Nanobody mutations against a DUF86 protein

The target is a DUF86 domain-containing protein from Campylobacterota.

Target sequence: MFKSNRDYKLYIEDIAFECKNIKKFIENITYGEFTENLEKVYAVAKAFENIGEAVKNIPKGLTENYPEIPWSEIAKMRDVLTHHYFGVDDKVLWDTLDEDFDEFEKAVNDMLSKLDNKS

Starting nanobody, numbered sequentially along its chain: EVQLVESGGGLVQPGGSLRLSCAASGFTSSWFAMSWVRQAPGKGLEWVATIGGIFGGKYYVDSVKGRFTISRDNAKKSLYLQMNSLRAEDTAVYYCARNNSSSDDPRSGLNAEHRGQGTLVTVSS

All structures and binding outcomes here are computed predictions, not measurements.

Q: Trial 1 makes Arg98Leu in the binder's CDR3 loop, where the arginine forms a salt bridge with target Glu68. What does leucine do?

A: It gives a predicted loss, so the starting nanobody remains the working design. The variant cannot be placed reliably on the target. Leucine has no charge to pair with glutamate, which may explain the result.

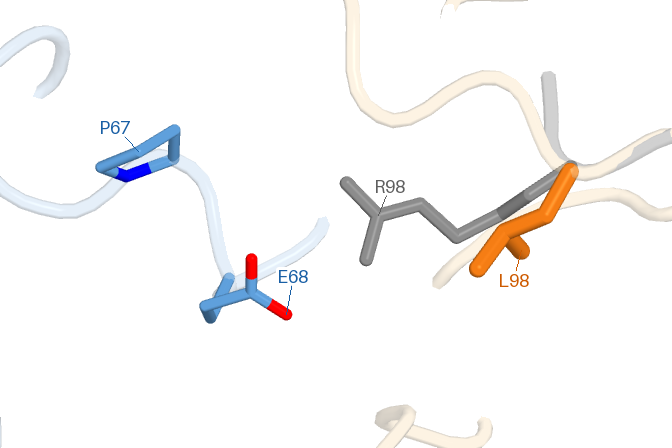
Arg98Leu laid onto the earlier pose, with the old side chain gray, the new one orange, and target Pro67 and Glu68 blue. Here and below, any dashes link polar atoms that lie close in one sampled model; the description keeps to bonds found in a majority of the models.

Q: Binder Asp104, in CDR3, lies against target Lys76 and forms a salt bridge with it. How does Asp104Trp fare in trial 2?

A: The result is a predicted loss, with no dependable pose to inspect. A bulky neutral ring is probably a poor substitute for the charge pair.

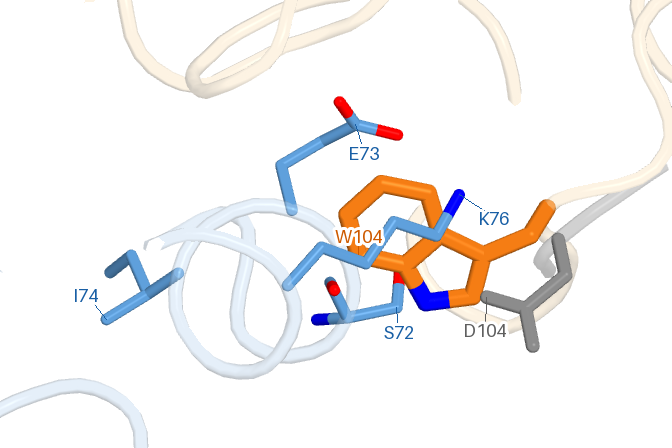
Asp104Trp on the earlier pose, with target Ser72, Glu73 and Lys76.

Q: Trial 3 makes Ser29Thr in CDR1, where the serine only grazes target Glu68, Pro70 and Asp100. Does an added methyl group matter?

A: Yes, it brings a predicted loss and leaves the binder's placement uncertain. Such light contacts do not explain why.

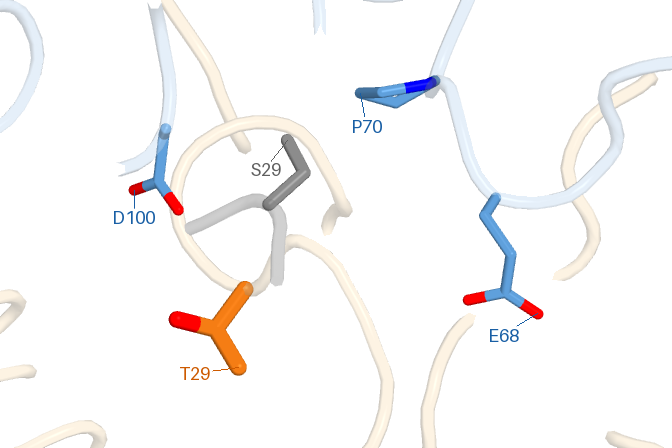
Ser29Thr on the earlier pose, with target Glu68, Pro70 and Asp100.

Q: Binder Gly26, in CDR1, has no lasting contact with the target. What follows from Gly26Glu in trial 4?

A: A predicted loss follows, and no trustworthy pose emerges. Contacts offer no explanation, though the loop may need glycine's flexibility.

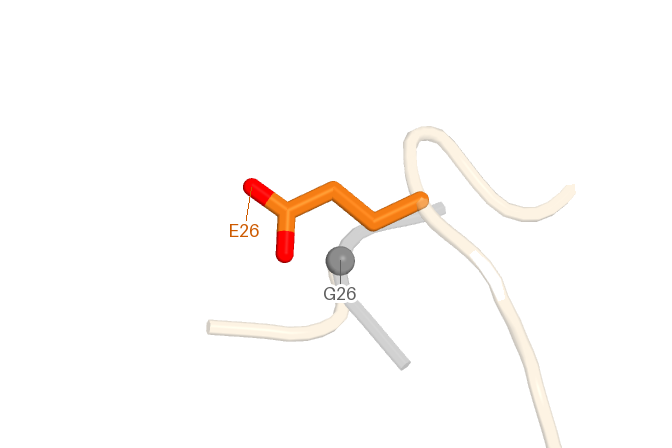
Gly26Glu on the earlier pose, with no target residue near enough to draw.

Q: Trial 5 makes Gly57Asp in CDR2, at another glycine without a stable target contact. What is the effect?

A: It is a large predicted gain, and Gly57Asp enters the working design. The aspartate forms a salt bridge with target Lys76, which seems to outweigh having the like charge of target Glu73 nearby. Its neighbours also change partners: binder Ile54 trades target Thr96 for Glu73, and binder Phe55 leaves target Leu81 and Val88 while picking up Lys76. That repacking may contribute too.

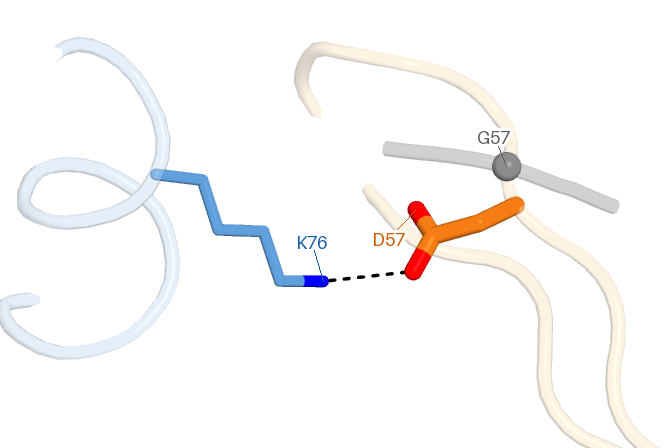
Gly57Asp with target Lys76.

Q: Trial 6 combines Thr28His and Trp31Thr in CDR1 with Ser102Asn in CDR3. The tryptophan nestles among target Pro70, Ile74, Met77, Thr96, Asp100, Phe101 and Phe104. Binder Thr28 merely brushes target Asp100 and Glu103, as binder Ser102 does target Lys60 and Ser72. How does the combination do?

A: It suffers a large predicted loss. His28 hydrogen-bonds to the backbone of target Glu99, and Asn102 engages target Lys60, Thr63 and Trp71. Thr31, however, reaches only target Asp100, to which binder Ser30 loses its hydrogen bonds. Vacating the hydrophobic pocket is the likeliest cause, although no mutation is isolated here.

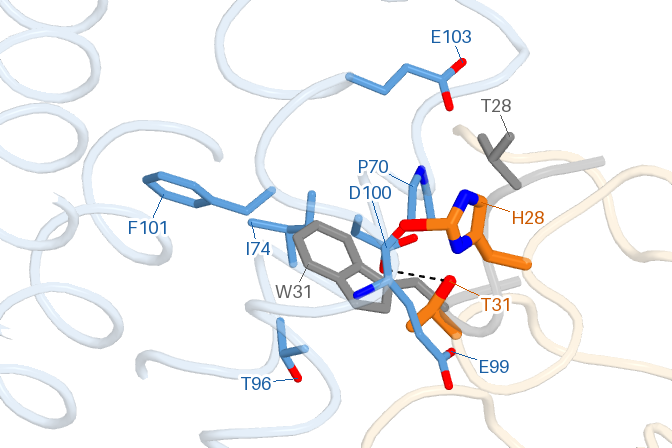
Trp31Thr and Thr28His with target Pro70, Ile74, Glu99, Asp100 and Phe101.

Q: In CDR2, binder Phe55 rests against target Lys76, Met77, Val80, His83 and Val92. What happens with Phe55Asp in trial 7?

A: The mutation produces a predicted loss. Asp55 forms a salt bridge with target Lys76 and sits near the like-charged Glu73, while binder Asp57 loses its own bridge. The binder apparently gives up nonpolar packing just to move a charge pair.

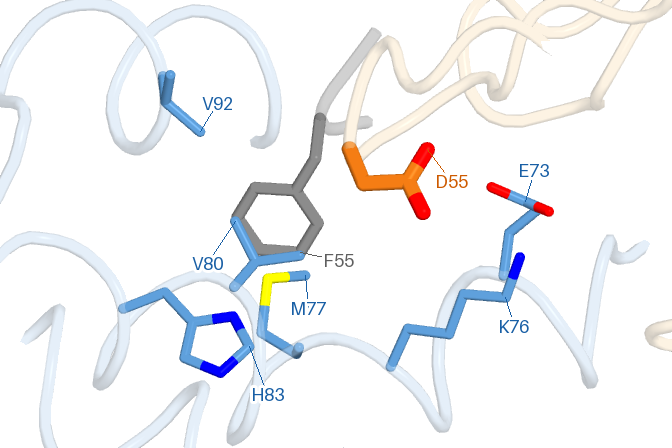
Phe55Asp with target Glu73, Lys76, Met77, Val80 and Val92.

Q: Binder Ser101, in CDR3, touches target Pro67 and makes backbone-to-backbone hydrogen bonds with target Trp71 and Ser72. What does Ser101Asn do in trial 8?

A: Predicted binding is essentially unchanged, and serine stays. Asparagine keeps the backbone pairing, hydrogen-bonds to the backbone of target Pro67 and Ile69, and lies against Pro70 and Trp71. The added bonds may only repay the cost of taking the amide out of water.

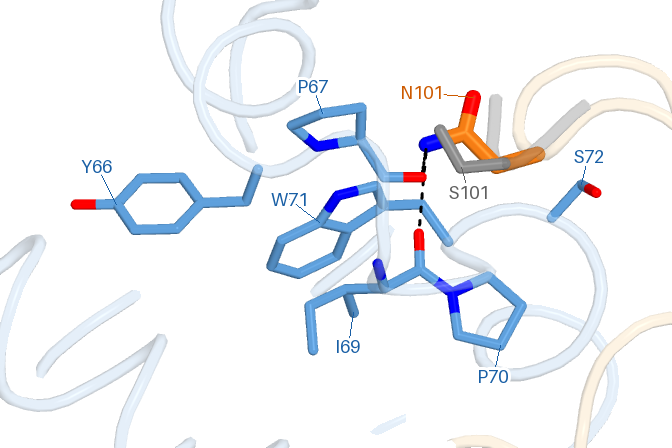
Ser101Asn with target Pro67, Ile69, Pro70, Trp71 and Ser72.

Q: Trial 9 joins Asp57Tyr, Ser101Val and Asp104Gln. Binder Asp57 bridges to target Lys76, binder Ser101 pairs with the target backbone, and binder Asp104 now only skims target Ser72. What is the outcome?

A: A large predicted loss results, without a reliable pose. Removing the charge at position 57 or putting a branched valine in the paired backbone could be responsible, but the effects cannot be separated.

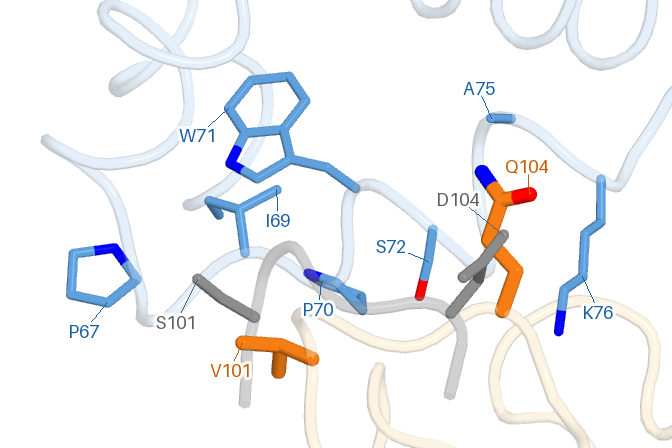
Ser101Val and Asp104Gln with target Pro67, Trp71, Ser72 and Lys76.

Q: In CDR1, binder Phe32 lies across target Glu68, Ile69 and Pro70. How does Phe32Trp fare in trial 10?

A: It earns a predicted gain and joins the working design. Tryptophan covers the same residues, perhaps more fully with its larger ring. Binder Thr28 also settles against target Glu99 and Asp100, hydrogen-bonding to the latter. The salt bridges from binder Asp57 and Arg98 disappear, so neither seems indispensable in this design.

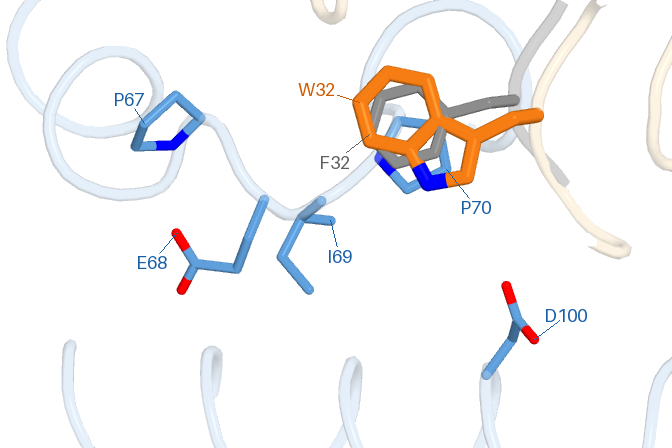
Phe32Trp with target Glu68, Ile69 and Pro70.

Q: Trial 11 makes Ser30Gln, Trp31Tyr and Ile54Trp. Binder Ser30 hydrogen-bonds to target Asp98 and Asp100. Binder Trp31 fills its pocket and bonds to those same aspartates and the backbone of target Thr96, while binder Ile54 touches target Glu73 and Met77. What do these exchanges yield?

A: They yield a large predicted loss. Gln30 has no persistent contact and Tyr31 touches only target Asp100, though Trp54 keeps the isoleucine's partners and bonds to the backbone of target Glu73. The damage probably lies in CDR1, where an aromatic ring alone may not suffice at position 31.

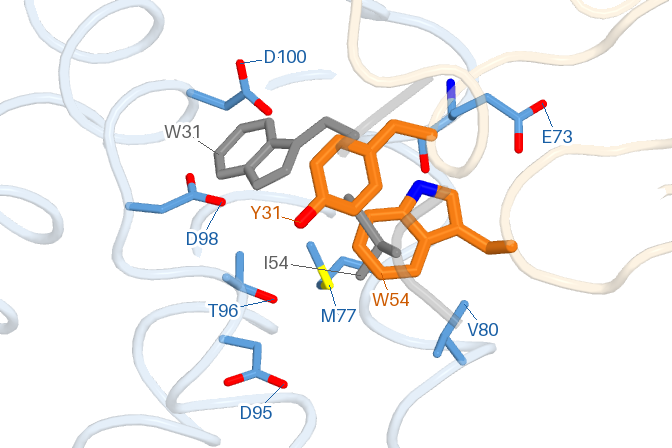
Trp31Tyr and Ile54Trp with target Glu73, Met77, Thr96, Asp98 and Asp100.

Q: Trial 12 combines Ser29Gly, Phe55Ile and Asp104Asn. The serine grazes target Asp100, the aspartate grazes target Ser72, and the phenylalanine still covers the patch around target Val80, His83 and Val92. How does this variant compare?

A: It shows a large predicted loss. Ile55 meets target Met77, Val80, Leu81 and Val88 and pairs with the backbone of Asp89. Binder Ile54 reaches target Phe48, Ile74 and Leu93, and Asn104 touches target Ser72 and Lys76. Meanwhile, binder Thr28 and Ser30 lose hydrogen bonds. The new CDR2 contacts may come at CDR1's expense, but no single mutation can be blamed.

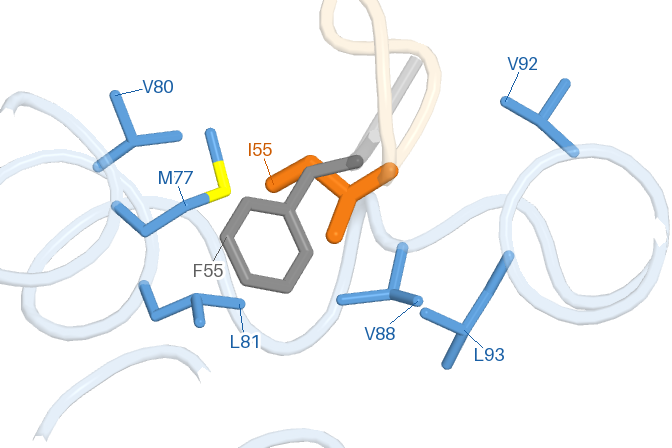
Phe55Ile, with the old binder laid onto the new pose, beside target Met77, Val80, Leu81 and Val88.

Q: Trial 13 makes Ser30Asp, Phe55Leu and Arg98Asp. The serine bonds to target Asp98 and Asp100, the phenylalanine occupies the same patch, and the arginine now only brushes target Pro67. What results?

A: The outcome is a predicted loss, and the binder shifts on the target. Asp30 keeps a backbone hydrogen bond to target Asp100 but puts negative charge beside both target aspartates. Leu55 touches target Met77, Val80 and Leu81 and pairs with the backbone of Asp89, while the binder's new Asp98 finds no regular partner. Repulsion at position 30 plausibly contributes.

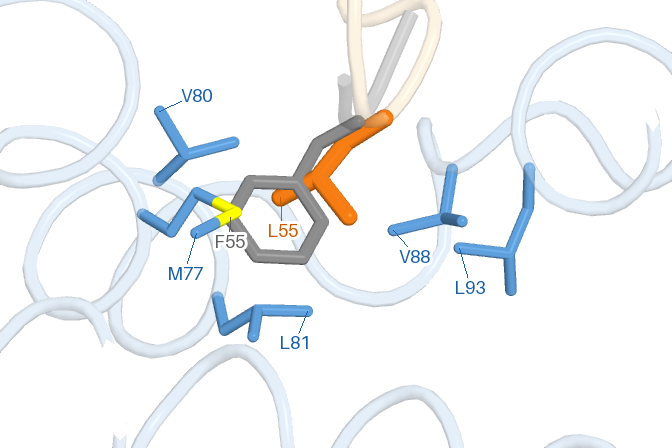
Phe55Leu, with the old binder laid onto the new pose, beside target Met77, Val80 and Leu81.

Q: Trial 14 alters CDR2 with Gly52Tyr, Gly53Ser and Ile54Ala. Binder Gly52 skims target Glu73, Gly53 bonds to that glutamate through its backbone, and Ile54 lies against it and target Met77. What is the effect?

A: Together they cause a large predicted loss. Tyr52 meets target Glu73 and Lys76, and Ser53 adds a hydrogen bond to the glutamate, but Ala54 scarcely reaches target Val92. Binder positions 54 and 31 both lose target Met77, suggesting that the new contacts do not replace the hydrophobic packing.

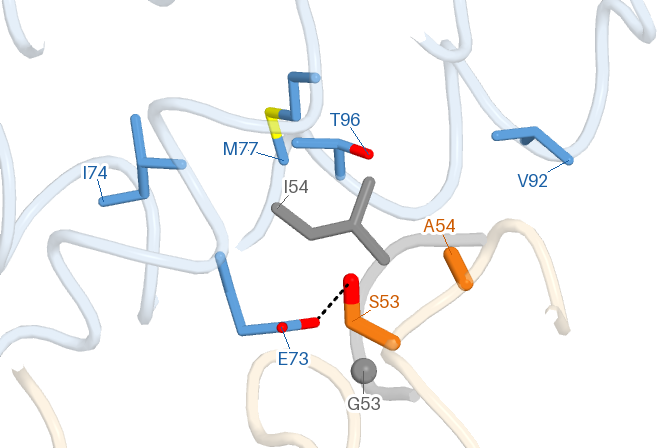
Ile54Ala and Gly53Ser with target Glu73, Met77 and Val92.

Q: Trial 15 alters CDR1 with Ser30Asn, Trp31Thr and Ala33His. The serine bonds to target Asp98 and Asp100, the tryptophan sits in its pocket, and the alanine touches target Glu73. How does it go?

A: It ends in a large predicted loss, with no well-defined pose. Threonine is probably too small for the pocket, as trial 6 suggests, though the other mutations may share responsibility.

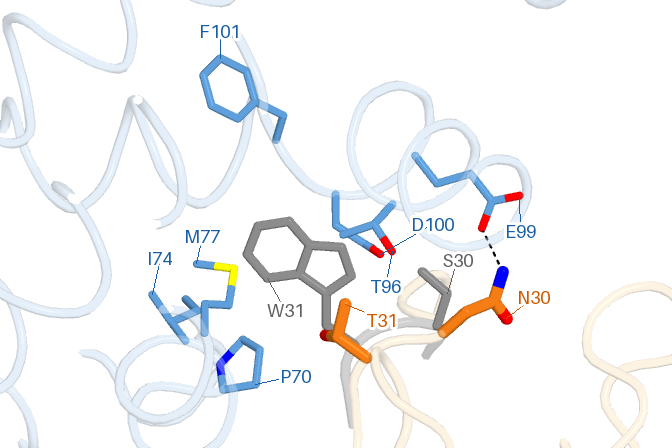
Trp31Thr and Ser30Asn with target Pro70, Ile74, Met77, Asp100 and Phe101.

Q: Trial 16 makes Ser29Phe, Gly52Ser and Ser102Asn, one in each CDR. The old residues make only glancing contacts: Ser29 with target Asp100, Gly52 with target Glu73, and Ser102 with target Lys60 and Ser72. What happens?

A: A predicted gain carries all three into the working design. Phe29 and Ser52 remain marginal, whereas Asn102 hydrogen-bonds to target Thr63, rests on Trp71 and bonds through its backbone to Ser72. Binder Phe55 loses target Met77, and binder Ser101 gives up a bond to target Ser72. The contacts point toward Asn102, but it is never tried alone and also appears in the large predicted loss of trial 6.

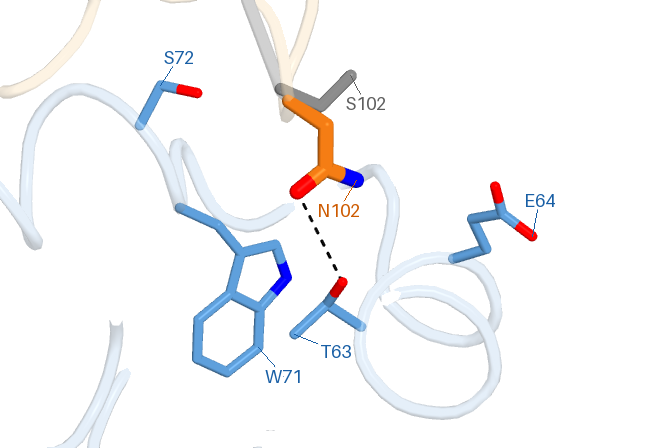
Ser102Asn with target Thr63, Trp71 and Ser72.

Q: Trial 17 makes Trp31Ile alone. The tryptophan still fills the pocket around target Ile74 and Phe101, hydrogen-bonding to target Asp98 and the backbone of Thr96. How does another hydrophobic side chain do?

A: It incurs a large predicted loss. Isoleucine reaches only target Pro70 and Asp100, and binder Ser30 loses hydrogen bonds as well. This isolates position 31 and suggests that the pocket needs tryptophan's broad ring, and perhaps its hydrogen-bonding NH.

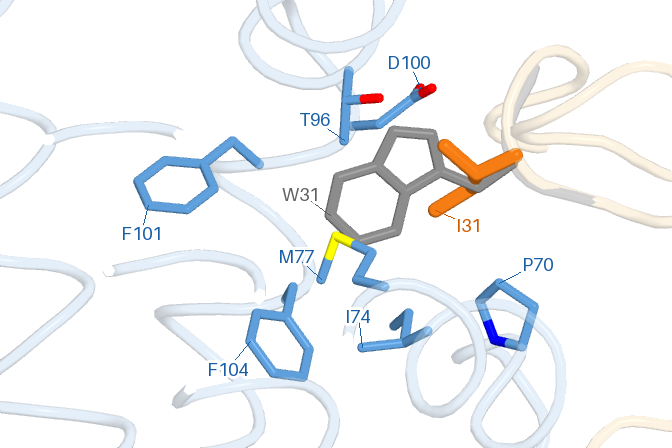
Trp31Ile with target Pro70, Ile74, Met77, Thr96, Phe101 and Phe104.

The best design overall comes from trial 16. It carries Ser29Phe, Phe32Trp, Gly52Ser, Gly57Asp and Ser102Asn, with a confidently modelled interface and a large predicted gain over the start.

Final sequence: EVQLVESGGGLVQPGGSLRLSCAASGFTFSWWAMSWVRQAPGKGLEWVATISGIFGDKYYVDSVKGRFTISRDNAKKSLYLQMNSLRAEDTAVYYCARNNSNSDDPRSGLNAEHRGQGTLVTVSS

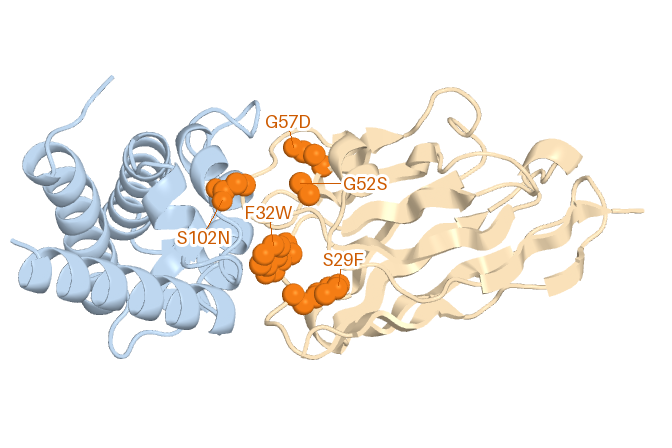
The whole final complex, with the target pale blue, the binder pale orange and the side chains that differ from the start as orange spheres.

Against this target, the predictions favor an interface anchored by binder Trp31 in the pocket formed by target Pro70, Ile74, Met77, Thr96, Phe101 and Phe104. Beside it, they favor Trp32 over target Glu68 to Pro70, and small hydroxyl side chains at binder positions 28 and 30 facing the target's acidic stretch from Asp98 to Asp100.

In CDR2, they favor hydrophobic Ile54 against target Met77 and aromatic Phe55 against target Val80, His83 and Val92. Aspartate suits binder position 57, where it first pairs with target Lys76 and finally hydrogen-bonds to His83. In CDR3, serine or asparagine at 101 preserves the backbone pairing with target Trp71 and Ser72, and asparagine at 102 may help by reaching target Thr63.

The predictions disfavor shrinking binder Trp31, replacing Phe55, and combinations that trim Ile54 or put an acid at position 30. They also advise care at binder Gly26, Arg98 and Asp104, where single mutations bring predicted losses in the starting design. New contacts elsewhere do not appear to compensate for disturbing the CDR1 anchor.